User: The target is a TusA-related sulfurtransferase from Bacillota.

Target sequence: MTKQEFLKKIDTDKLNIGEYIIILDKLSDAPLVLGCVYDQGVWNVYETRERGGHFIIKKIDNEDEAFDYFYKIVLSQHNRLNN

Starting nanobody: EVQLVESGGGLVQPGGSLRLSCAASGFTVSKSYMYWVRQAPGKGLEWVSEISPESGTTKYPQSVRGRFTISRDNAKNTLYLQMNSLRPEDTAVYYCAKGHYFESDDGSIRIIEVRGQGTLVTVSS

Structure prediction before any mutation:
């Protein structure tokens, strides 16, 4: 899905990731971040550690594949909170 | 094309005040969730204020509550941050941001979609 389709799907599916914030423009080292950002020619799907710093989960060349993968990460976080 | 241009940063003494401005183009500020976020030296991004579309409901994290005030001028398509009682730990690059807030029965999701270039605020004796 595109970034705009991702934004609509998050709203439609009424997901909840608690105190996490999603950042789509640049890499962040702030705690409690999930991100999908285009940097140096690839999409970086990443999360941040509890004490800060980021961890790249996957690098993906195609936008649609990147946001399909990132949605699964967001959904996984939602499912952890609703257990 | 969405553009955000921050201004008003500078050097200020502890306890002082600054007002930041953000000129927005390519979208209507009053129809979007708008944020101020900051990045302190060696740190990641920290959300410091939120204003909702239409009604203009404001929210703040505890670290700045009572000291910072977000506002907008819809006629100028411009966002503001009034910062009072500034502390050395408020030293950061401050970014105006277009984002999204999606609410559910069980919580909410905040998304930062676009930021400007930032404006430096230094709080030092």
């Amino acid at each position: 899905m595109t970034k705009q389709e991702f934004l609509k799907k998050i709203d439609t599916d009424k997901l909840n990731i608690g105190e996490y914030i999603i950042i789509l423009d640049k890499l962040s080292d702030a705690p409690l971040v999930l991100g999908c950002v285009y940097d140096q020619g690839v999409w970086n799907v990443y999360e941040t550690r509890e004490r800060g710093g980021h961890f790249i989960i996957k690098k993906i060349d195609n936008e649609d594949e990147a946001f399909d993968y990132f949605y699964k990460i967001v959904l996984s976080q939602h499912n952890r909170l609703n257990n | 094309e969405v553009q955000l241009v921050e201004s008003g940063g500078g050097l200020v003494q502890p306890g002082g005040s600054l007002r930041l401005s953000c000129a927005a183009s390519g979208f209507t500020v009053s129809k979007s969730y708008m944020y101020w976020v900051r990045q302190a030296p060696g740190k990641g991004l920290e959300w410091v204020s939120e204003i909702s579309p239409e009604s203009g409901t404001t929210k703040y994290p505890q670290s700045v509550r009572g000291r910072f005030t977000i506002s907008r001028d819809n006629a100028k398509n411009t966002l503001y941050l009034q910062m009072n009682s500034l502390r050395p730990e408020d030293t950061a690059v401050y970014y105006c941001a277009k984002g999204h807030y999606f609410e559910s029965d069980d919580g909410s999701i905040r998304i930062i979609e676009v930021r400007g270039q930032g404006t430096l605020v230094t709080v030092s004796s």

Every structure and effect on binding here is computed, not measured.

What happens to binding in the Phe102Ile variant?

Model: It likely drops sharply. In the binder's CDR3 loop, Phe102 rests against the target's helical residues Leu7, Ile10 and Asp11. The smaller isoleucine loses Leu7, suggesting that the ring's reach matters.

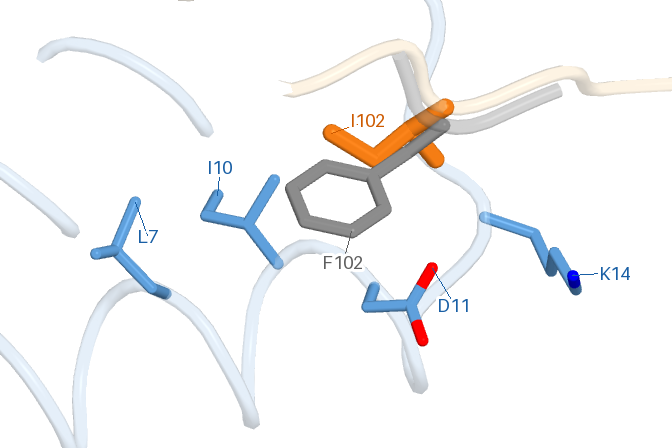
Phe102Ile, with the old side chain gray, the new one orange, and target Leu7, Ile10, Asp11 and Lys14 blue. In every panel, a dashed line is a polar contact in that particular model; the description keeps to bonds found in a majority of the models.

User: Would Phe102Tyr/Ile109Leu/Ile111Phe/Ile112Arg disrupt binding?

Model: Yes, severe disruption is predicted. The three original isoleucines cover hydrophobic target residues, including Leu15, Ile21, Ile22 and Leu24. Added bulk and charge may fit poorly there, but the variant cannot be placed reliably, and no single substitution can be blamed.

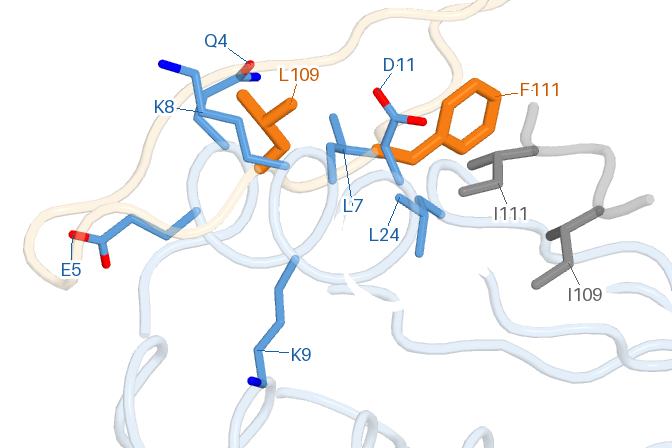
Ile109Leu and Ile111Phe laid onto the earlier design's pose, with target residues including Leu7, Asp11 and Leu24.

User: Say whether Gly107Glu/Ile111Asp raises binding.

Model: It doesn't; predicted binding falls steeply. Binder Gly107 only grazes target Asn16, while Ile111 sits among target Leu7, Ile22 and Leu24. No dependable binding mode emerges, though burying a carboxylate in that oily patch is plausibly costly.

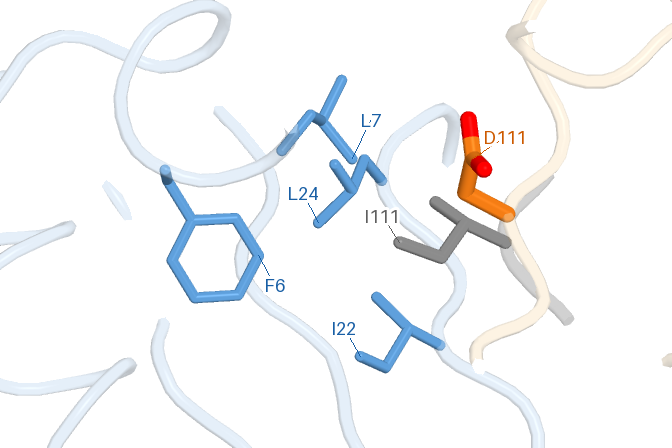
Ile111Asp beside target Phe6, Leu7, Ile22 and Leu24.

User: After Arg110Leu/Ile111Val, how well does this binder bind?

Model: Much better than before, by prediction, so this becomes the running best. Leu110 keeps arginine's contact with target Ile21 and its backbone hydrogen bond to Ile22, while Val111 still meets target Leu7, Ile22 and Leu24. Binder framework residue Leu45 now reaches target Ile21 and Ala30. Leucine may suit this nonpolar surface better than arginine, although either substitution could contribute.

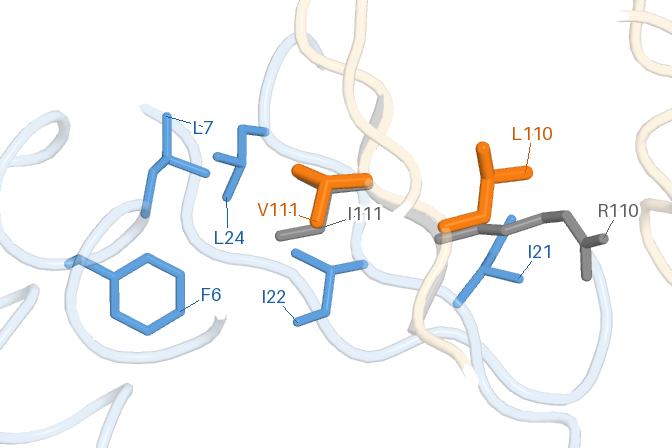
Arg110Leu/Ile111Val with target Leu7, Ile21, Ile22 and Leu24.

User: Claim: Asp106Pro/Val111Phe binds better than the running best. Agree or disagree?

Model: Disagree; it is expected to bind far worse. Binder Asp106 makes a backbone hydrogen bond to target Asn16 that proline could disturb, and phenylalanine may overfill valine's place by target Ile22 and Leu24. Without a trustworthy pose, both ideas remain tentative.

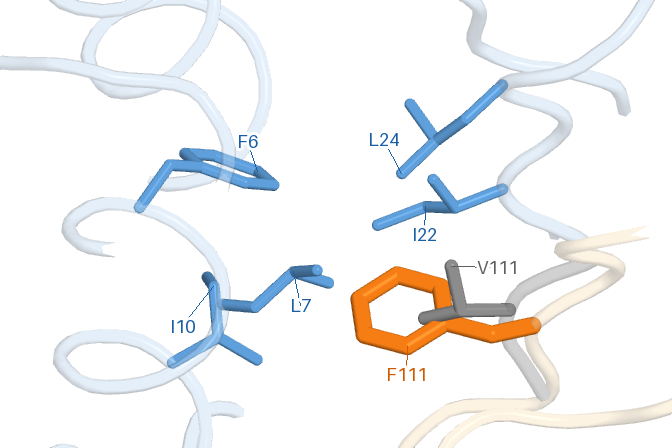
Val111Phe among target Leu7, Ile10, Ile22 and Leu24.

User: What happens to binding in the Phe102His variant?

Model: It likely goes down a long way. Histidine gives up target Leu7, Ile10 and Asp11 and lies against Lys14, which binder Ser104 no longer contacts. A smaller, more polar ring seems a poor substitute on this helix.

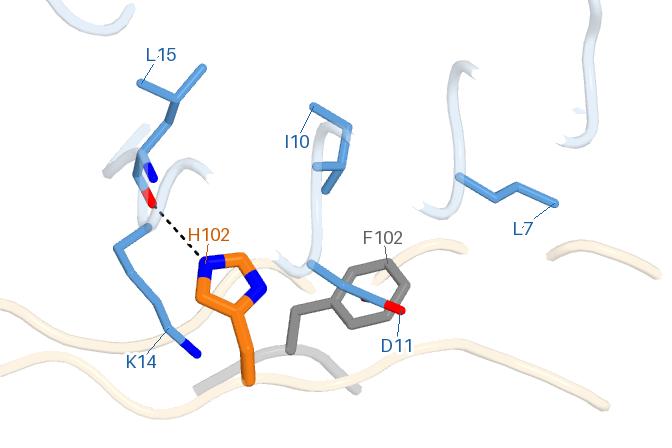
Phe102His with target Leu7, Ile10, Asp11 and Lys14.

User: Would Glu113Lys disrupt binding?

Model: Yes, modelled binding suffers badly. Binder Glu113 lightly brushes target Lys3, Gln4, Leu7, Leu24 and Asp25. Reversing its charge could repel Lys3, but the variant's placement is too uncertain to confirm that.

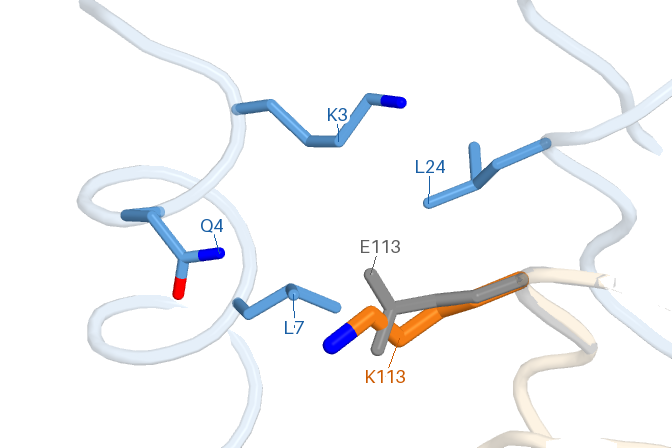
Glu113Lys near target Lys3, Gln4, Leu7 and Leu24.

User: Say whether Glu103Ser/Val111Ile raises binding.

Model: It doesn't; it lowers predicted binding. Ser103 loses glutamate's faint contact with target Lys14. Ile111 adds target Ile10 to valine's partners, but binder Phe102 loses target Leu7. The extra carbon may nudge that ring aside, though its effect is not isolated.

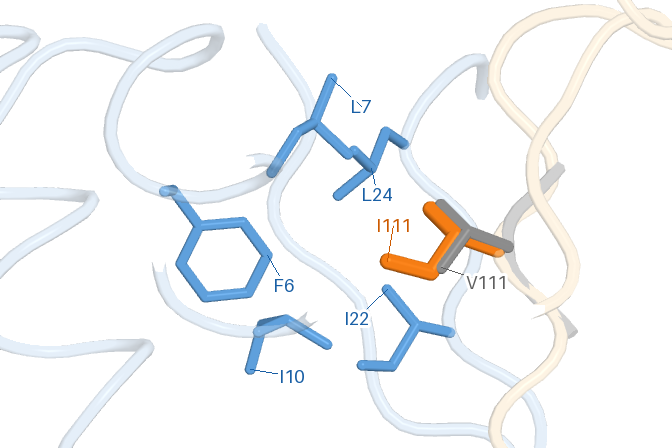
Val111Ile among target Leu7, Ile10, Ile22 and Leu24.

User: After His100Asp/Val111Ile, how well does this binder bind?

Model: Far less well, the predictions suggest. Ile111 keeps valine's partners, but Asp100 only skims target Leu7, where histidine nestles, and binder Phe102 loses Leu7 too. Uncovering this leucine and placing a charge nearby may explain the drop.

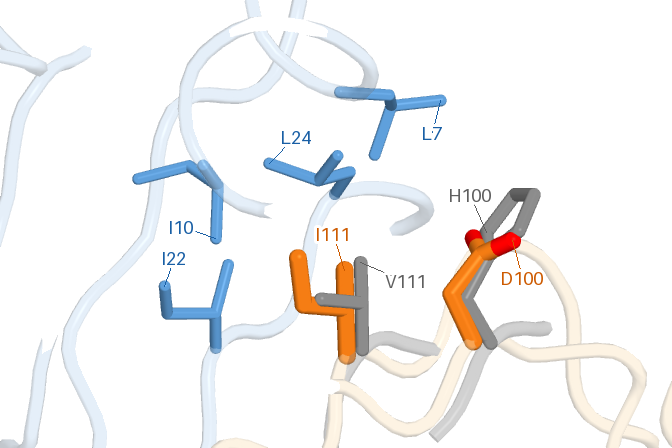
His100Asp/Val111Ile with target Leu7, Ile10, Ile22 and Leu24.

User: Claim: Phe102Ile/Leu110Arg improves on the running best. Agree or disagree?

Model: Disagree; computed binding is much weaker. Ile102 again misses target Leu7. Arg110 retains the backbone bond to target Ile22, but binder Leu45 loses target Ile21 and Ala30. A new hydrogen bond from binder Glu113 to target Gln4 apparently cannot compensate.

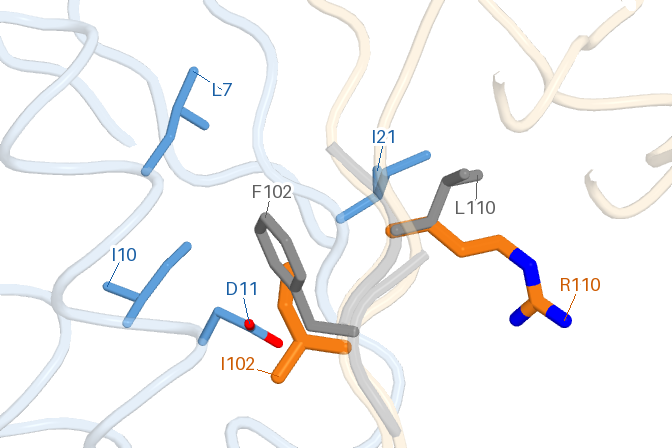
Phe102Ile/Leu110Arg with target Leu7, Ile10, Asp11 and Ile21.

User: What happens to binding in the Glu113Met/Val114Lys variant?

Model: It likely goes down. Met113 settles against target Lys3, Leu7 and Leu24, which glutamate only brushes, and position 114 still hardly meets target Asp25. However, binder Arg115 loses its salt bridge to Asp25, which may outweigh the added packing.

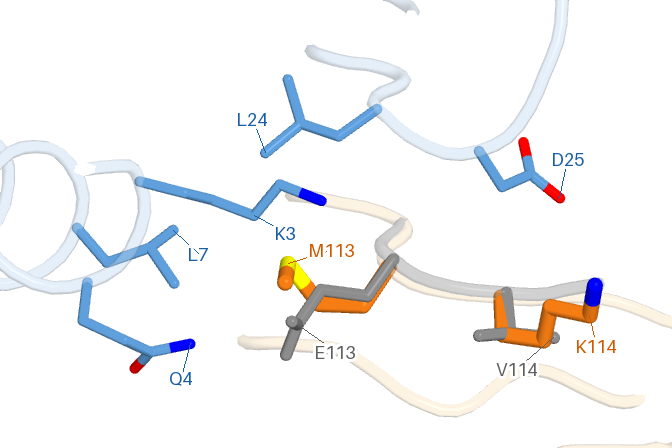
Glu113Met/Val114Lys near target Lys3, Leu7, Leu24 and Asp25.

User: Would Tyr101Arg/Asp106Arg/Gly107Leu/Val114Asn disrupt binding?

Model: No, it enhances predicted binding, and all four substitutions enter the running best. Leu107 gains contact with target Gly18, while Arg106 gives up aspartate's hold on target Asn16. Position 101 still has no stable contact, and 114 stays marginal. The new leucine packing may help, but the credit cannot be divided.

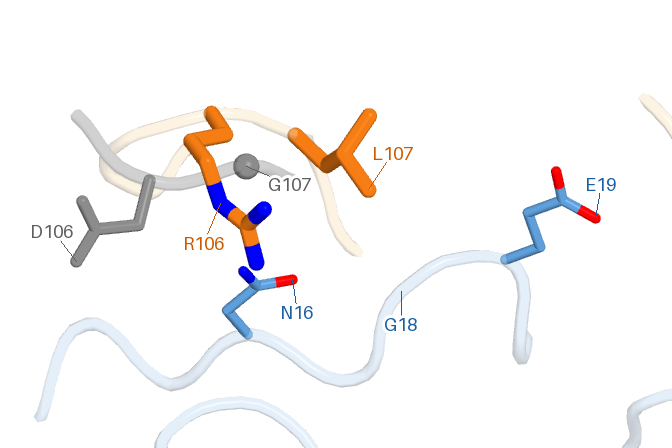
Asp106Arg and Gly107Leu beside target Asn16, Gly18 and Glu19.

User: Say whether Glu54Gly/Leu110Arg raises binding.

Model: It doesn't; a large loss is predicted. Position 54, in CDR2, has no lasting target contact either way. Arg110 keeps leucine's partners, but binder Leu45 loses target Ala30 and binder Glu113 loses target Leu7, though both gain hydrogen bonds. Arginine is the likelier culprit, although an indirect effect of glycine remains possible.

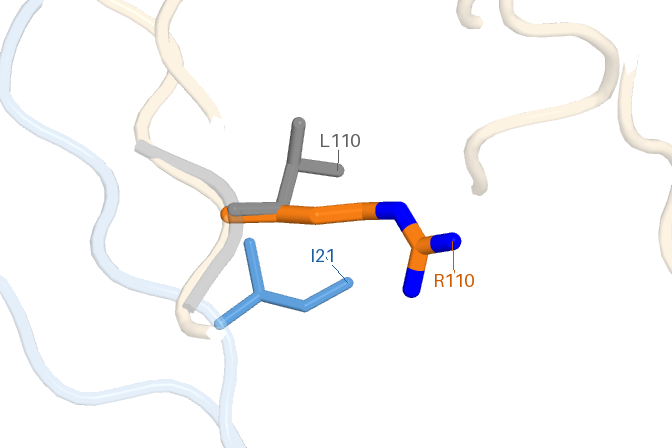
Leu110Arg beside target Ile21.

User: After Phe102Leu, how well does this binder bind?

Model: Much less well, according to the prediction. Like isoleucine, leucine keeps target Ile10 and Asp11 but misses Leu7. Hydrophobicity alone seems insufficient without the broad phenyl ring.

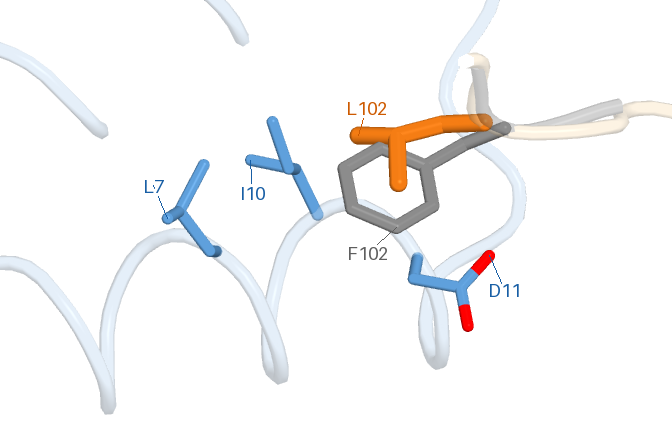
Phe102Leu against target Leu7, Ile10 and Asp11.

User: Claim: Ser108Pro binds better than the running best. Agree or disagree?

Model: Agree, it is predicted to bind better and becomes the running best. Serine grazes target Gly18, and proline makes no persistent contact. Nearby, binder Ser104 gains a hydrogen bond to target Leu15's backbone and Ile109 reaches target Ile10, although Val111 loses target Leu7. Proline restricts the backbone and may hold CDR3 in a favorable shape.

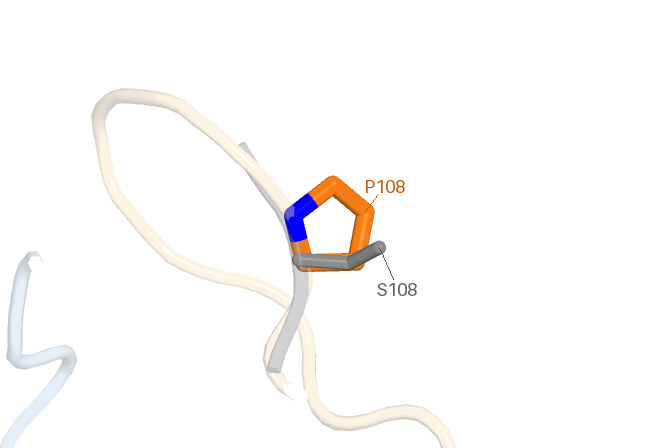
Ser108Pro, with no target residue close enough to draw.

User: What happens to binding in the Phe102Ile/Leu110Arg/Glu113Asp/Asn114Val variant?

Model: It likely falls sharply. Positions 102 and 113 both lose target Leu7, Arg110 loses packing against target Ile21, and 114 remains peripheral. Asp113 forms a salt bridge with target Lys3, seemingly too little to replace the nonpolar contacts.

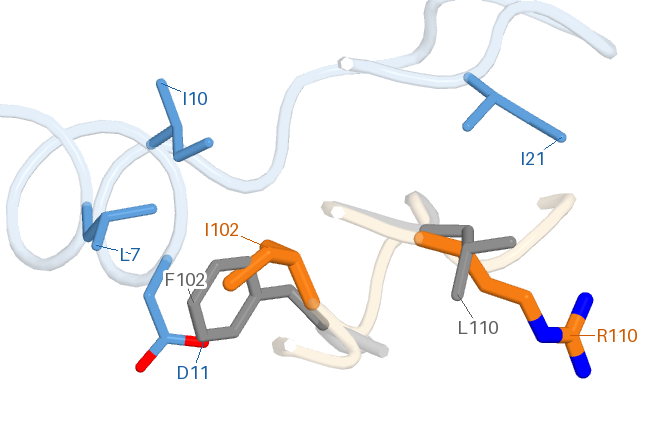
Phe102Ile and Leu110Arg with target Leu7, Ile10, Asp11 and Ile21.

User: Would Phe102Arg/Ser104Phe/Leu110Gln/Asn114Gln disrupt binding?

Model: Yes, predicted binding is greatly weakened. Arg102 leaves target Leu7 and Ile10 and hydrogen-bonds to the backbone of Lys14 and Leu15. Phe104 loses serine's contacts with those latter two, Gln110 loses target Ile21, and 114 changes little. Polar gains, including new bonds from binder His100, again appear not to repay lost packing.

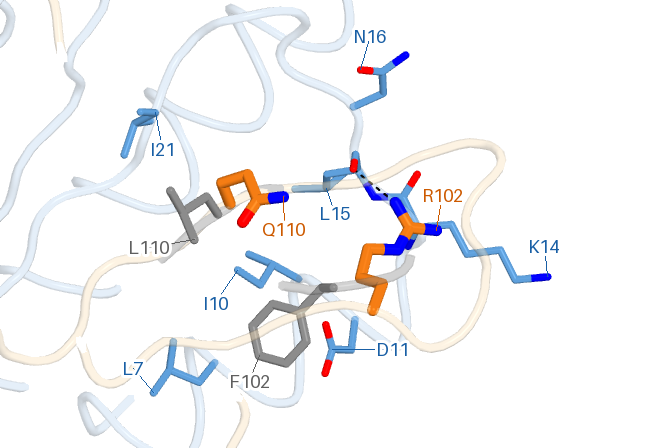
Phe102Arg and Leu110Gln with target Leu7, Asp11, Lys14, Leu15 and Ile21.

User: Say whether Ser30Arg/Phe102Ile/Arg106Gly/Leu107Gly raises binding.

Model: It doesn't; expected binding is far lower. Position 30, in CDR1, stays off the interface, and Ile102 misses target Leu7. The glycines shed packing against target Gly18 and Asn16, which Arg106 reaches in the running best. They may also loosen the loop, though Phe102Ile could explain much of the loss alone.

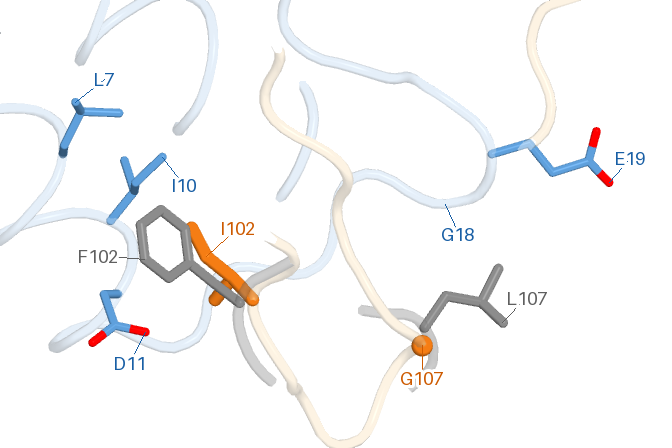
Phe102Ile and Leu107Gly with target Leu7, Ile10, Asp11 and Gly18.

User: After Asp105Thr/Glu113Lys, how well does this binder bind?

Model: Less well than before, by prediction. Position 105 stays at the fringe near target Lys14. Lys113 only skims target Leu7, where glutamate rests in the running best, and binder His100 loses Leu7 too. Repulsion from target Lys3 may again contribute.

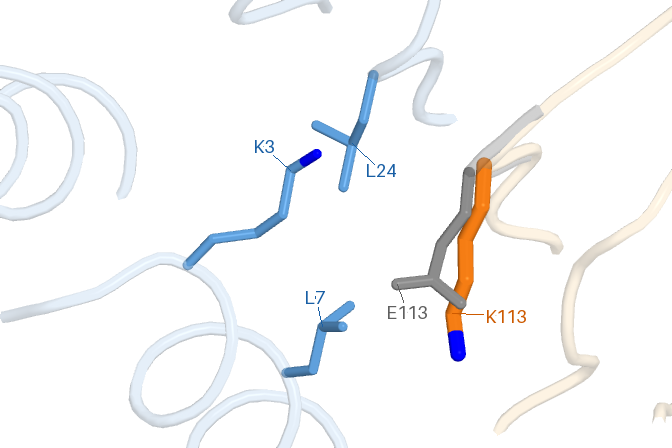
Glu113Lys near target Lys3, Leu7 and Leu24.

User: Which design is best overall, and what does this target want?

Model: The best carries Tyr101Arg/Asp106Arg/Gly107Leu/Ser108Pro/Arg110Leu/Ile111Val/Val114Asn. It has a confidently modelled interface and is predicted to bind far better than the start.

Its sequence: EVQLVESGGGLVQPGGSLRLSCAASGFTVSKSYMYWVRQAPGKGLEWVSEISPESGTTKYPQSVRGRFTISRDNAKNTLYLQMNSLRPEDTAVYYCAKGHRFESDRLPILVIENRGQGTLVTVSS

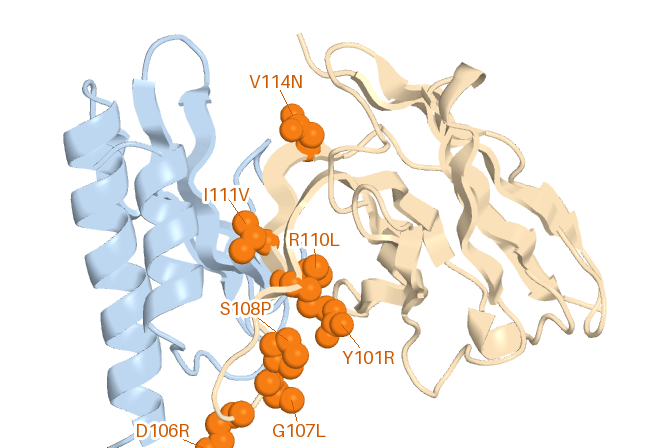
The whole complex, with the target pale blue, the binder pale orange and side chains that differ from the start as orange spheres.

The predictions favor a CDR3 that covers the target's hydrophobic surface, with binder Leu110 and Ile112 pairing backbone to backbone with target Ile22 and Leu24. Against the target helix, they prefer phenylalanine at 102, supported by His100 on target Leu7. The favored designs have aliphatic side chains along the paired stretch: Ile109 against target Ile10, Leu15, Ile17 and Ile22, Leu110 over target Ile21, and compact Val111 against target Ile22 and Leu24.

Around that core, they favor Pro108, probably for loop shape, and retain Leu107 by target Gly18, Ser104 bonded to target Leu15, and the salt bridge from framework Arg115 to target Asp25.

They argue most directly against isoleucine, leucine or histidine at 102 and lysine at 113. Combined substitutions also caution against arginine or glutamine at 110, bulk or charge at 111, and trading hydrophobic packing for extra polar bonds.